The target is a protein annotated as Regulator, from Salmonella enterica.

Target sequence: MKESYIKIMSFLLKNKENKLAPAQTREIADAAGLSIYQARQHLEYLCAAGLVRKISSGRGRSACWRLIC

Starting nanobody (the binder), numbered sequentially along the chain: QVQLVETGGGLVQAGGSLRLSCATSGFTFSTASLGWYRQAPGKERELVASIFNGGSTIYADSVKGRFTISRDNAKNTISLEMNSLKPDDTAVYYCNIFLDGPKPYTNWGQGTQVTVSS

Everything said here about binding is inferred from predicted structures, and neither the structures nor the outcomes have been measured.

The variant with Y59R in CDR2 and Y105T in CDR3 is predicted to bind more tightly than the starting design. Binder position 59 only grazes the target's Leu13 as either tyrosine or arginine, while Thr105 comes lightly against target Ala49, where Tyr105 had no stable contact. Elsewhere, binder Ser62 gains a backbone hydrogen bond to target Glu17, and binder Asp61 and Asp100 lose their packing against Glu17 and Tyr45, respectively. The benefit may come from a small shift in how the binder sits. Both edits are kept, making this variant the current lead.

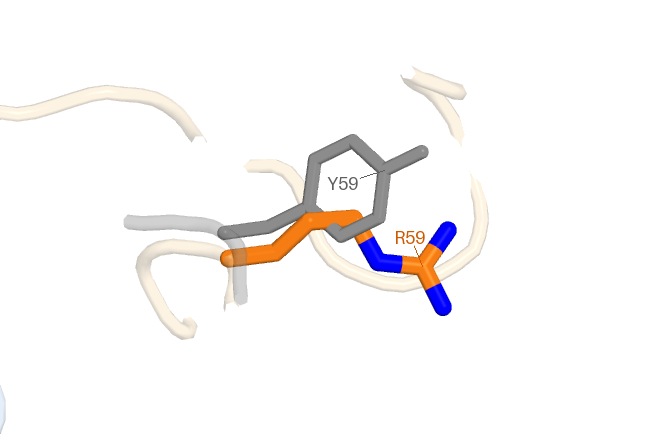
Close-up of Y59R, with the old side chain in gray and the new one in orange; target residues, blue in these close-ups, are too distant to be drawn here. In every panel, a dashed line is a polar contact in that particular model; a bond that most other predictions lack is treated as absent in the text.

With F52Y in CDR2 and D100Y in CDR3, binding is expected to fall sharply relative to the current lead. In the lead, binder Phe52 rests against Ile6 and Met9 on the target's first helix, and Asp100 hydrogen-bonds to target Tyr45. The variant has no reliable predicted placement, so its contacts are unknown. A large ring in place of the small carboxylate could disrupt the bond to Tyr45, but the effects of the two edits cannot be separated.

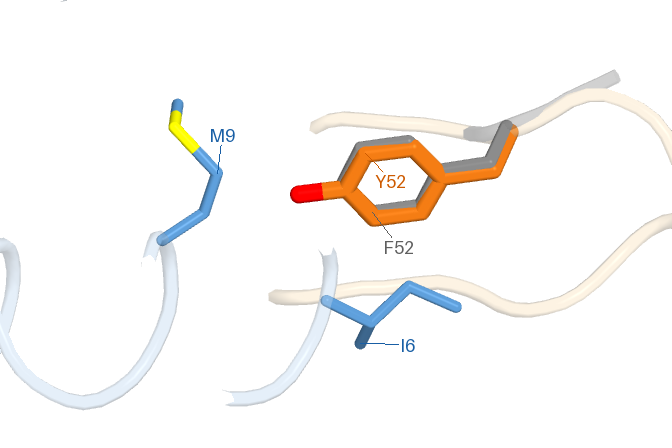
F52Y near target Ile6 and Met9, with the variant laid onto the earlier design's pose.

Taking the current lead as the baseline, the CDR3 edits G101W and T105S greatly lower predicted affinity. Binder Gly101 makes a backbone hydrogen bond to target Tyr45 in the lead, and Thr105 just brushes Ala49. The variant cannot be positioned with confidence. Serine removes only a methyl group, whereas tryptophan adds bulk and restricts the backbone, so G101W is the likelier cause, though it is not tested alone.

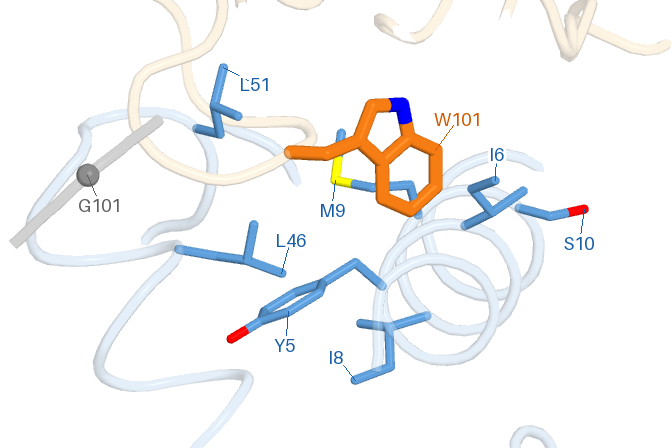
G101W among target residues including Tyr5, Ile6, Met9, Leu46 and Leu51, with the variant laid onto the earlier design's pose.

Combining R59L in CDR2 with F98Y in CDR3 is predicted to give a much poorer binder than the current lead. Binder Arg59 has only marginal contact with target Leu13, but Phe98 sits in a largely hydrophobic patch formed by target Tyr45, Ala49 and Leu51. No dependable complex emerges for the variant. One possible reason is that tyrosine brings a hydroxyl into this patch without a good hydrogen-bond partner.

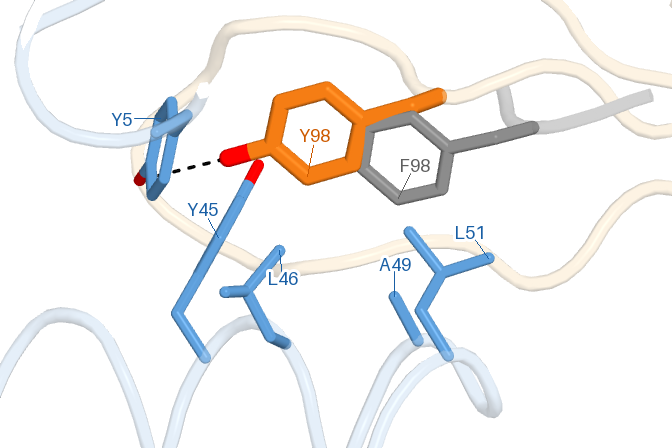
F98Y with target Tyr5, Tyr45, Leu46, Ala49 and Leu51.

The variant carrying N53E in CDR2 and T106V in CDR3 is predicted to bind less tightly than the current lead. Binder Glu53 lies against target Lys2 and forms a salt bridge with it, where Asn53 had no persistent contact. Thr106 hydrogen-bonds to the backbone of target Ala49 and contacts Gly50 and Leu51; Val106 lacks that bond and packs against Ala49 and Leu51. Binder Asp61 and Asp100 regain their packing against target Glu17 and Tyr45, while Ser62 loses its bond to Glu17. The new salt bridge apparently does not offset the other changes, and the lead is unchanged.

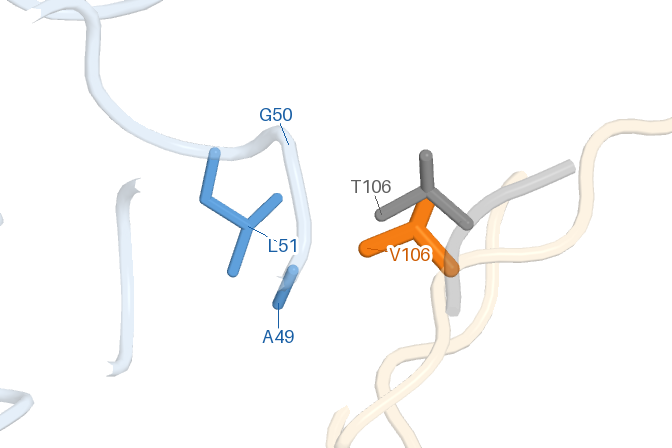
T106V beside target Ala49, Gly50 and Leu51.

When N53V is paired with F98Y, binding is expected to drop far below that of the current lead. Binder Asn53 has no lasting target contact to lose in this lead, whereas Phe98 engages target Tyr45, Ala49 and Leu51. The variant's position on the target is uncertain. A large predicted loss with F98Y alongside a different partner edit strengthens the inference that this patch prefers a ring without a hydroxyl, although valine at 53 may also contribute.

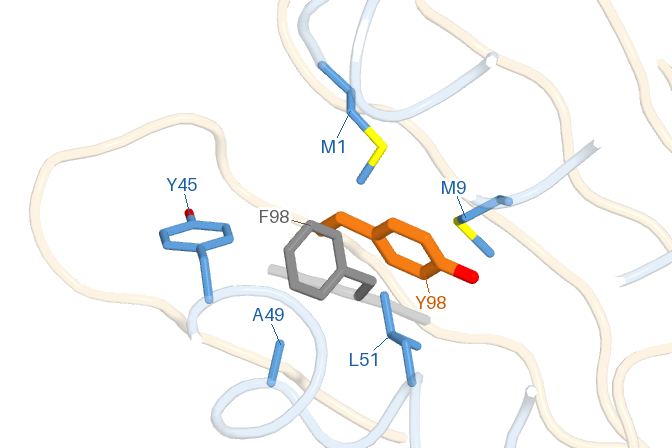
F98Y with target Met1, Met9, Tyr45, Ala49 and Leu51.

Against the current lead, the CDR3 edits N96F and T106L reduce predicted affinity substantially. In the lead, binder Asn96 grazes target Leu51, and Thr106 bonds to the Ala49 backbone while lying against Gly50 and Leu51. No trustworthy arrangement is found for the variant. Both replacements are larger and neighbor the same target loop, so together they may crowd it.

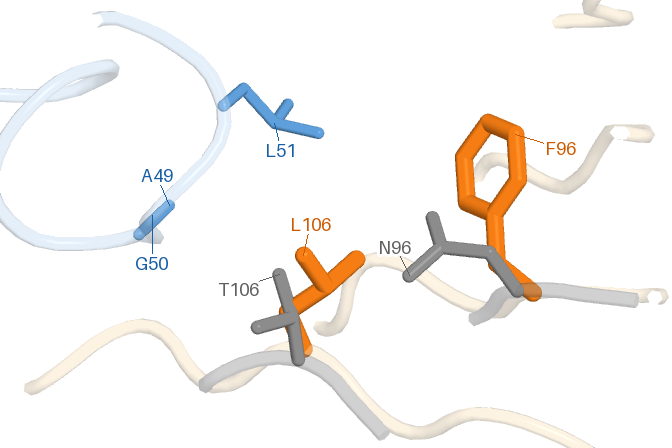
T106L and N96F with target Ala49, Gly50 and Leu51.

The CDR2 pair F52Y and N53L is expected to make a far weaker binder than the current lead. Binder Phe52 covers target Ile6 and Met9 in the lead, and Asn53 makes no consistent contact. The variant does not settle into a credible complex, so contacts cannot explain the result. Leucine might disturb the CDR2 turn, where asparagine is often well suited, but the added hydroxyl at 52 is also a candidate.

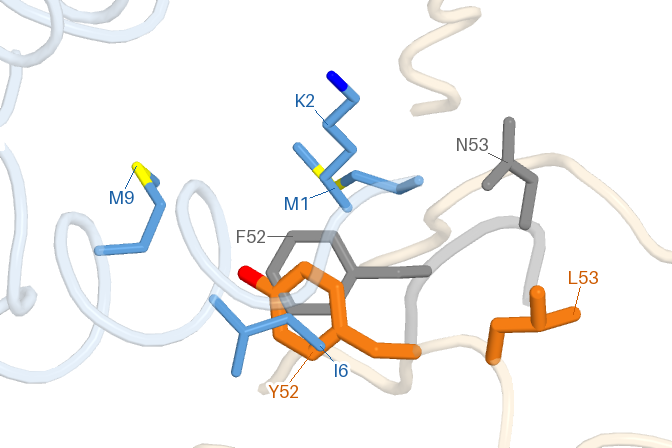
F52Y and N53L with target Met1, Lys2, Ile6 and Met9.

The variant with G54W and S56A, both in CDR2, is predicted to bind much less tightly than the current lead. Binder Gly54 has no steady hold on the target and Ser56 only skims target Ile6, so little direct contact is at stake. Even so, the variant cannot be placed reliably. Glycine may be needed for the shape of this loop, since it permits backbone angles that are unfavorable for tryptophan.

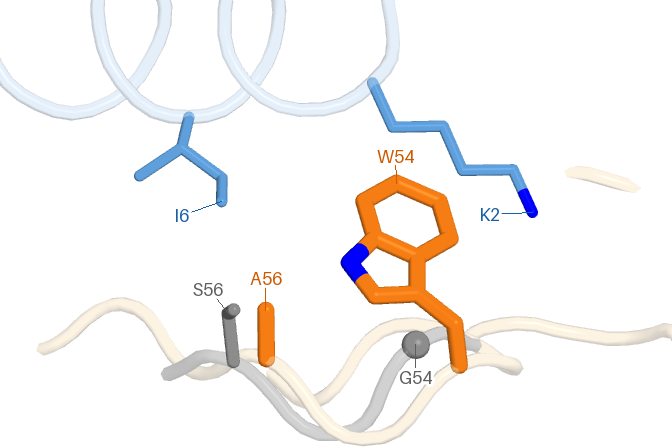
G54W and S56A near target Lys2 and Ile6.

With the CDR2 edits S56T and I58W, binding is expected to decrease steeply from the current lead. In the lead, binder Ser56 is at the fringe of target Ile6, and Ile58 rests against Met9 on the same helix. The variant's binding geometry is unresolved. Serine to threonine is a modest change, so the more plausible difficulty is fitting a broad indole ring between CDR2 and the helix.

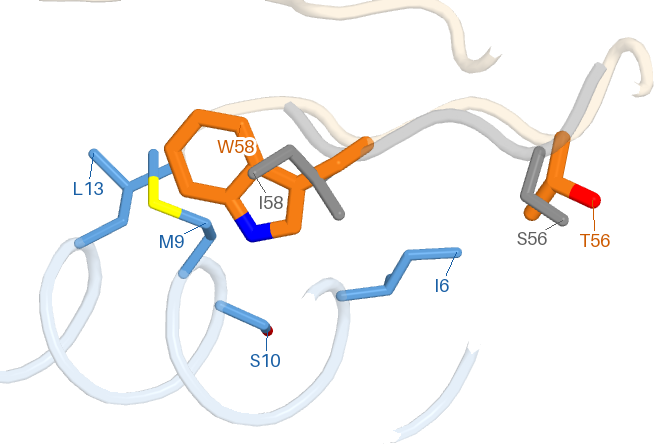
I58W and S56T with target Ile6, Met9, Ser10 and Leu13, with the variant laid onto the earlier design's pose.

Relative to the current lead, F52Y together with I58L lowers predicted affinity. The binder's ring at 52 shifts from target Ile6 and Met9 to Met1 and Ile6, and Leu58 extends the contact at 58 from Met9 to Ser10 and Leu13. The binder framework gives up more: Glu44 loses its salt bridge to target Lys16, Leu47 leaves Leu67, and Ser62 loses its bond to Glu17, although Asp61 gains packing there. Broader CDR2 contact may therefore come at the cost of the framework's fit, and neither edit is adopted.

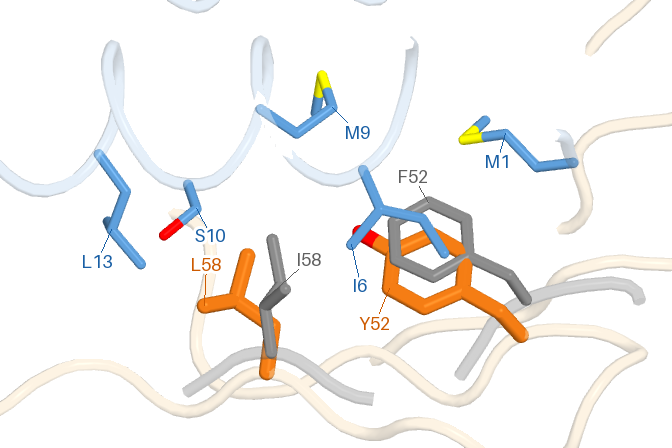
I58L and F52Y with target Met1, Ile6, Met9, Ser10 and Leu13.

Combining S56R in CDR2 with T106V in CDR3 is predicted to give a better binder than the current lead. Where binder Ser56 scarcely reached target Ile6, Arg56 lies against it and forms a salt bridge with Glu3. Arginine suits this spot because its long stem can cover a hydrophobic residue while its charged tip reaches a nearby acid. Val106 contacts target Ala49, Gly50 and Leu51 and hydrogen-bonds to Ala49 backbone to backbone, so a link there survives without the threonine hydroxyl. T106V also appears in the less favorable N53E variant, which suggests that the partner edit or the combination matters. Both edits enter the current lead.

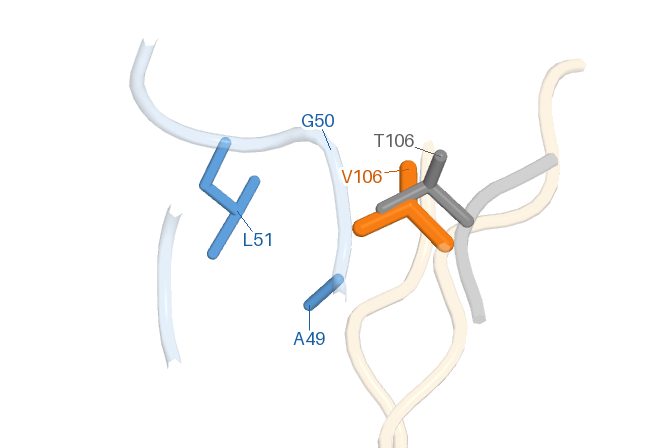
T106V against target Ala49, Gly50 and Leu51.

The variant with F52Y in CDR2 and D100E in CDR3 is predicted to bind more tightly than the current lead. Binder Tyr52 keeps the contacts with target Met1 and Ile6 that Phe52 makes in this lead. Asp100 only brushes target Tyr45, whereas Glu100, longer by one methylene, lies against Met1 and hydrogen-bonds to its backbone. That added reach is a plausible source of the gain, though the edits are not tested separately. Tyrosine at 52 is evidently acceptable in this setting, so the earlier losses with F52Y may reflect its partner edits or the different lead. This variant becomes the current lead.

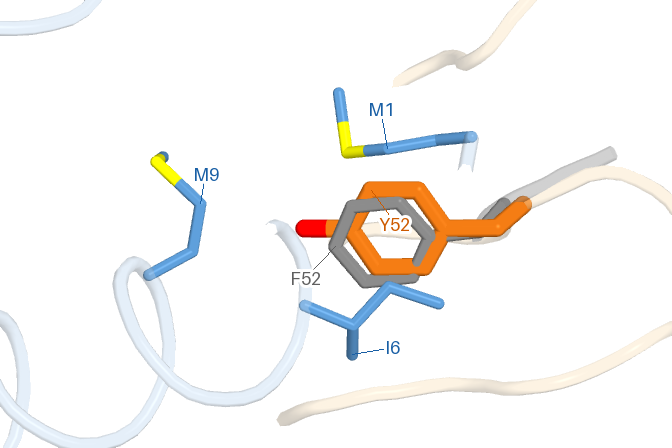
F52Y with target Met1, Ile6 and Met9.

With R59I in CDR2 and P104I in CDR3, binding is expected to decline greatly relative to the current lead. Binder Ile59 grazes target Glu17 as well as the Leu13 that Arg59 brushed. Pro104 sits against target Tyr45 and Ala49, while Ile104 trades Ala49 for Tyr5. Binder Ser33, Asp61 and Phe98 gain contact with target Met1, Glu17 and Tyr5, respectively, but framework Leu47 loses target Leu13 and Leu67, and Ala60 loses Leu13. Removing the rigid proline may reshape CDR3 and tilt the framework off its hydrophobic contacts.

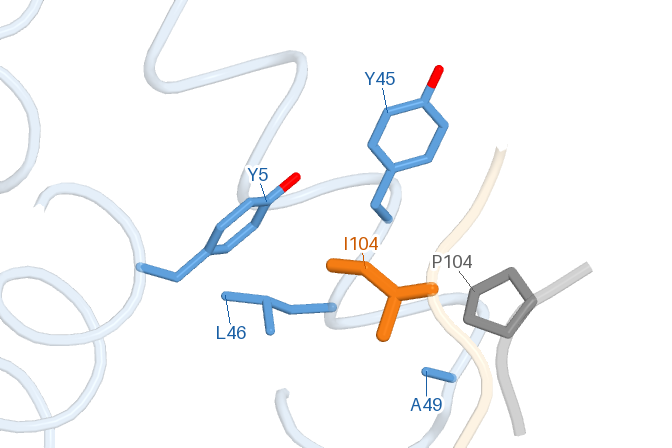
P104I with target Tyr5, Tyr45, Leu46 and Ala49.

Taking the current lead as the baseline, N53Y in CDR2 and T105V in CDR3 markedly lower predicted affinity. In this lead, binder Asn53 hydrogen-bonds to the backbone of target Met1, a residue that Tyr53 merely skims. Val105 loses the light contact between Thr105 and target Ala49, and binder Ser62 loses its backbone bond to Glu17. The lost hydrogen bonds may account for the decline, and no new contact makes up for them.

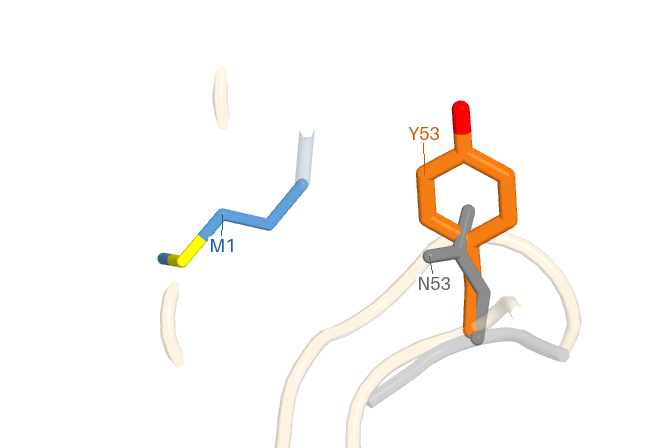
N53Y near target Met1.

The CDR3 pair E100I and G101N is expected to make a much worse binder than the current lead. Binder Ile100 cannot reproduce the hydrogen bond from Glu100 to target Met1 and lies against Tyr5 and Tyr45 instead. Asn101 has no stable contact, forfeiting the backbone bond between Gly101 and Tyr45. Binder Ile58, Asp61 and Phe98 gain packing against target Ile6, Glu17 and Leu46, respectively, but Leu47 and Ala60 lose Leu13, and Leu47 also loses Leu67. As with R59I and P104I, new contact with target Tyr5 accompanies a poorer framework fit, suggesting that the binder has shifted.

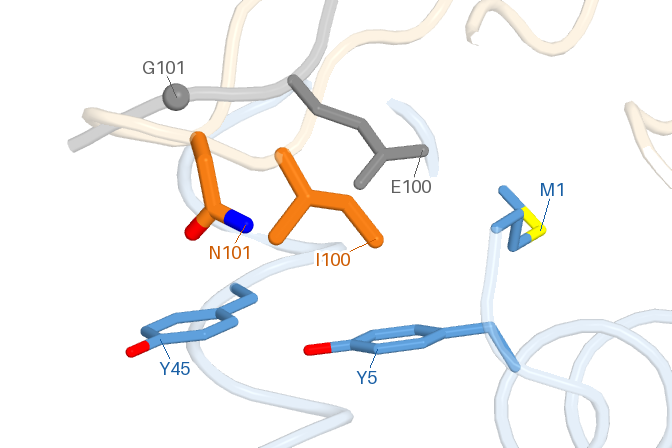
E100I and G101N with target Met1, Tyr5 and Tyr45.

The variant with E100D and P104N, both in CDR3, is predicted to bind far less tightly than the current lead. The edits remove binder Glu100, which bonds to target Met1, and Pro104, which rests on Tyr45 and Ala49. No convincing complex is obtained. Aspartate may be too short to reach Met1, but earlier leads accommodate it, so the loss of proline's rigidity and nonpolar surface is a likely contributor.

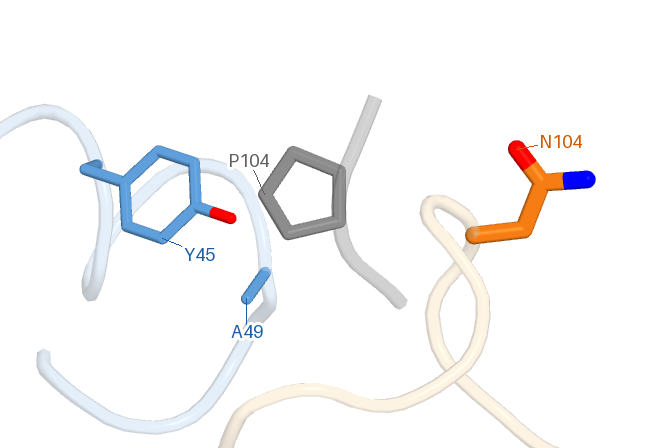
P104N near target Tyr45 and Ala49, with the variant laid onto the earlier design's pose.

The best design overall carries F52Y, S56R, Y59R, D100E, Y105T and T106V. It is predicted to bind far better than the starting design, with a confidently modelled interface.

Final sequence: QVQLVETGGGLVQAGGSLRLSCATSGFTFSTASLGWYRQAPGKERELVASIYNGGRTIRADSVKGRFTISRDNAKNTISLEMNSLKPDDTAVYYCNIFLEGPKPTVNWGQGTQVTVSS

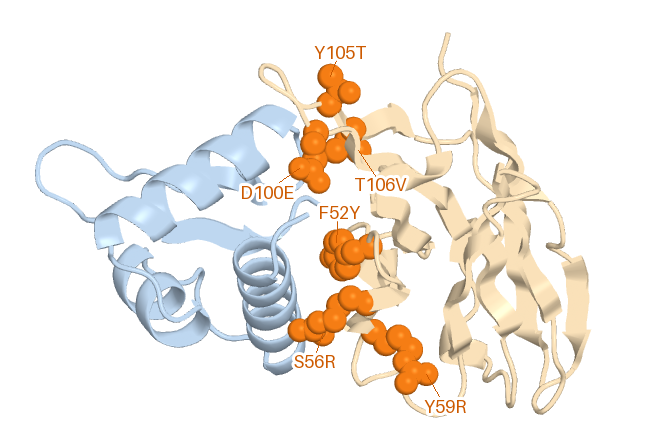
The final complex, with the target in pale blue, the binder in pale orange and the side chains that differ from the start as orange spheres.

The predictions favor a binder that holds the target with CDR2, CDR3 and the framework at once. Along the target's N-terminus and first helix, they favor an aromatic ring at binder position 52 against Met1 and Ile6, arginine at 56 for Glu3 and Ile6, and isoleucine at 58 against Met9 and Ser10. Asparagine at 53 and glutamate at 100 supply hydrogen bonds to the Met1 backbone. At the patch around target Tyr45, Ala49 and Leu51, they favor binder Phe98, Gly101 with its backbone bond to Tyr45, rigid Pro104 and a compact branched residue at 106. Binder Arg59 and Thr105 accompany a predicted gain but make little direct contact.

The favored designs also preserve the binder's framework contacts: Glu44 pairs with target Lys16 and Arg66, Arg45 meets Lys16 and Cys69, Leu47 and Ala60 cover Leu13, Leu47 reaches Leu67, and Asp61 and Ser62 make backbone hydrogen bonds to Glu17. The predictions disfavor variants with a hydroxyl on the ring at binder position 98, large aromatics at 54, 58, 96, 100 or 101, replacements for Asn53, Gly101 or Pro104, or extra loop packing gained at the framework's expense. Because every variant carries paired edits, these preferences for single positions remain inferences.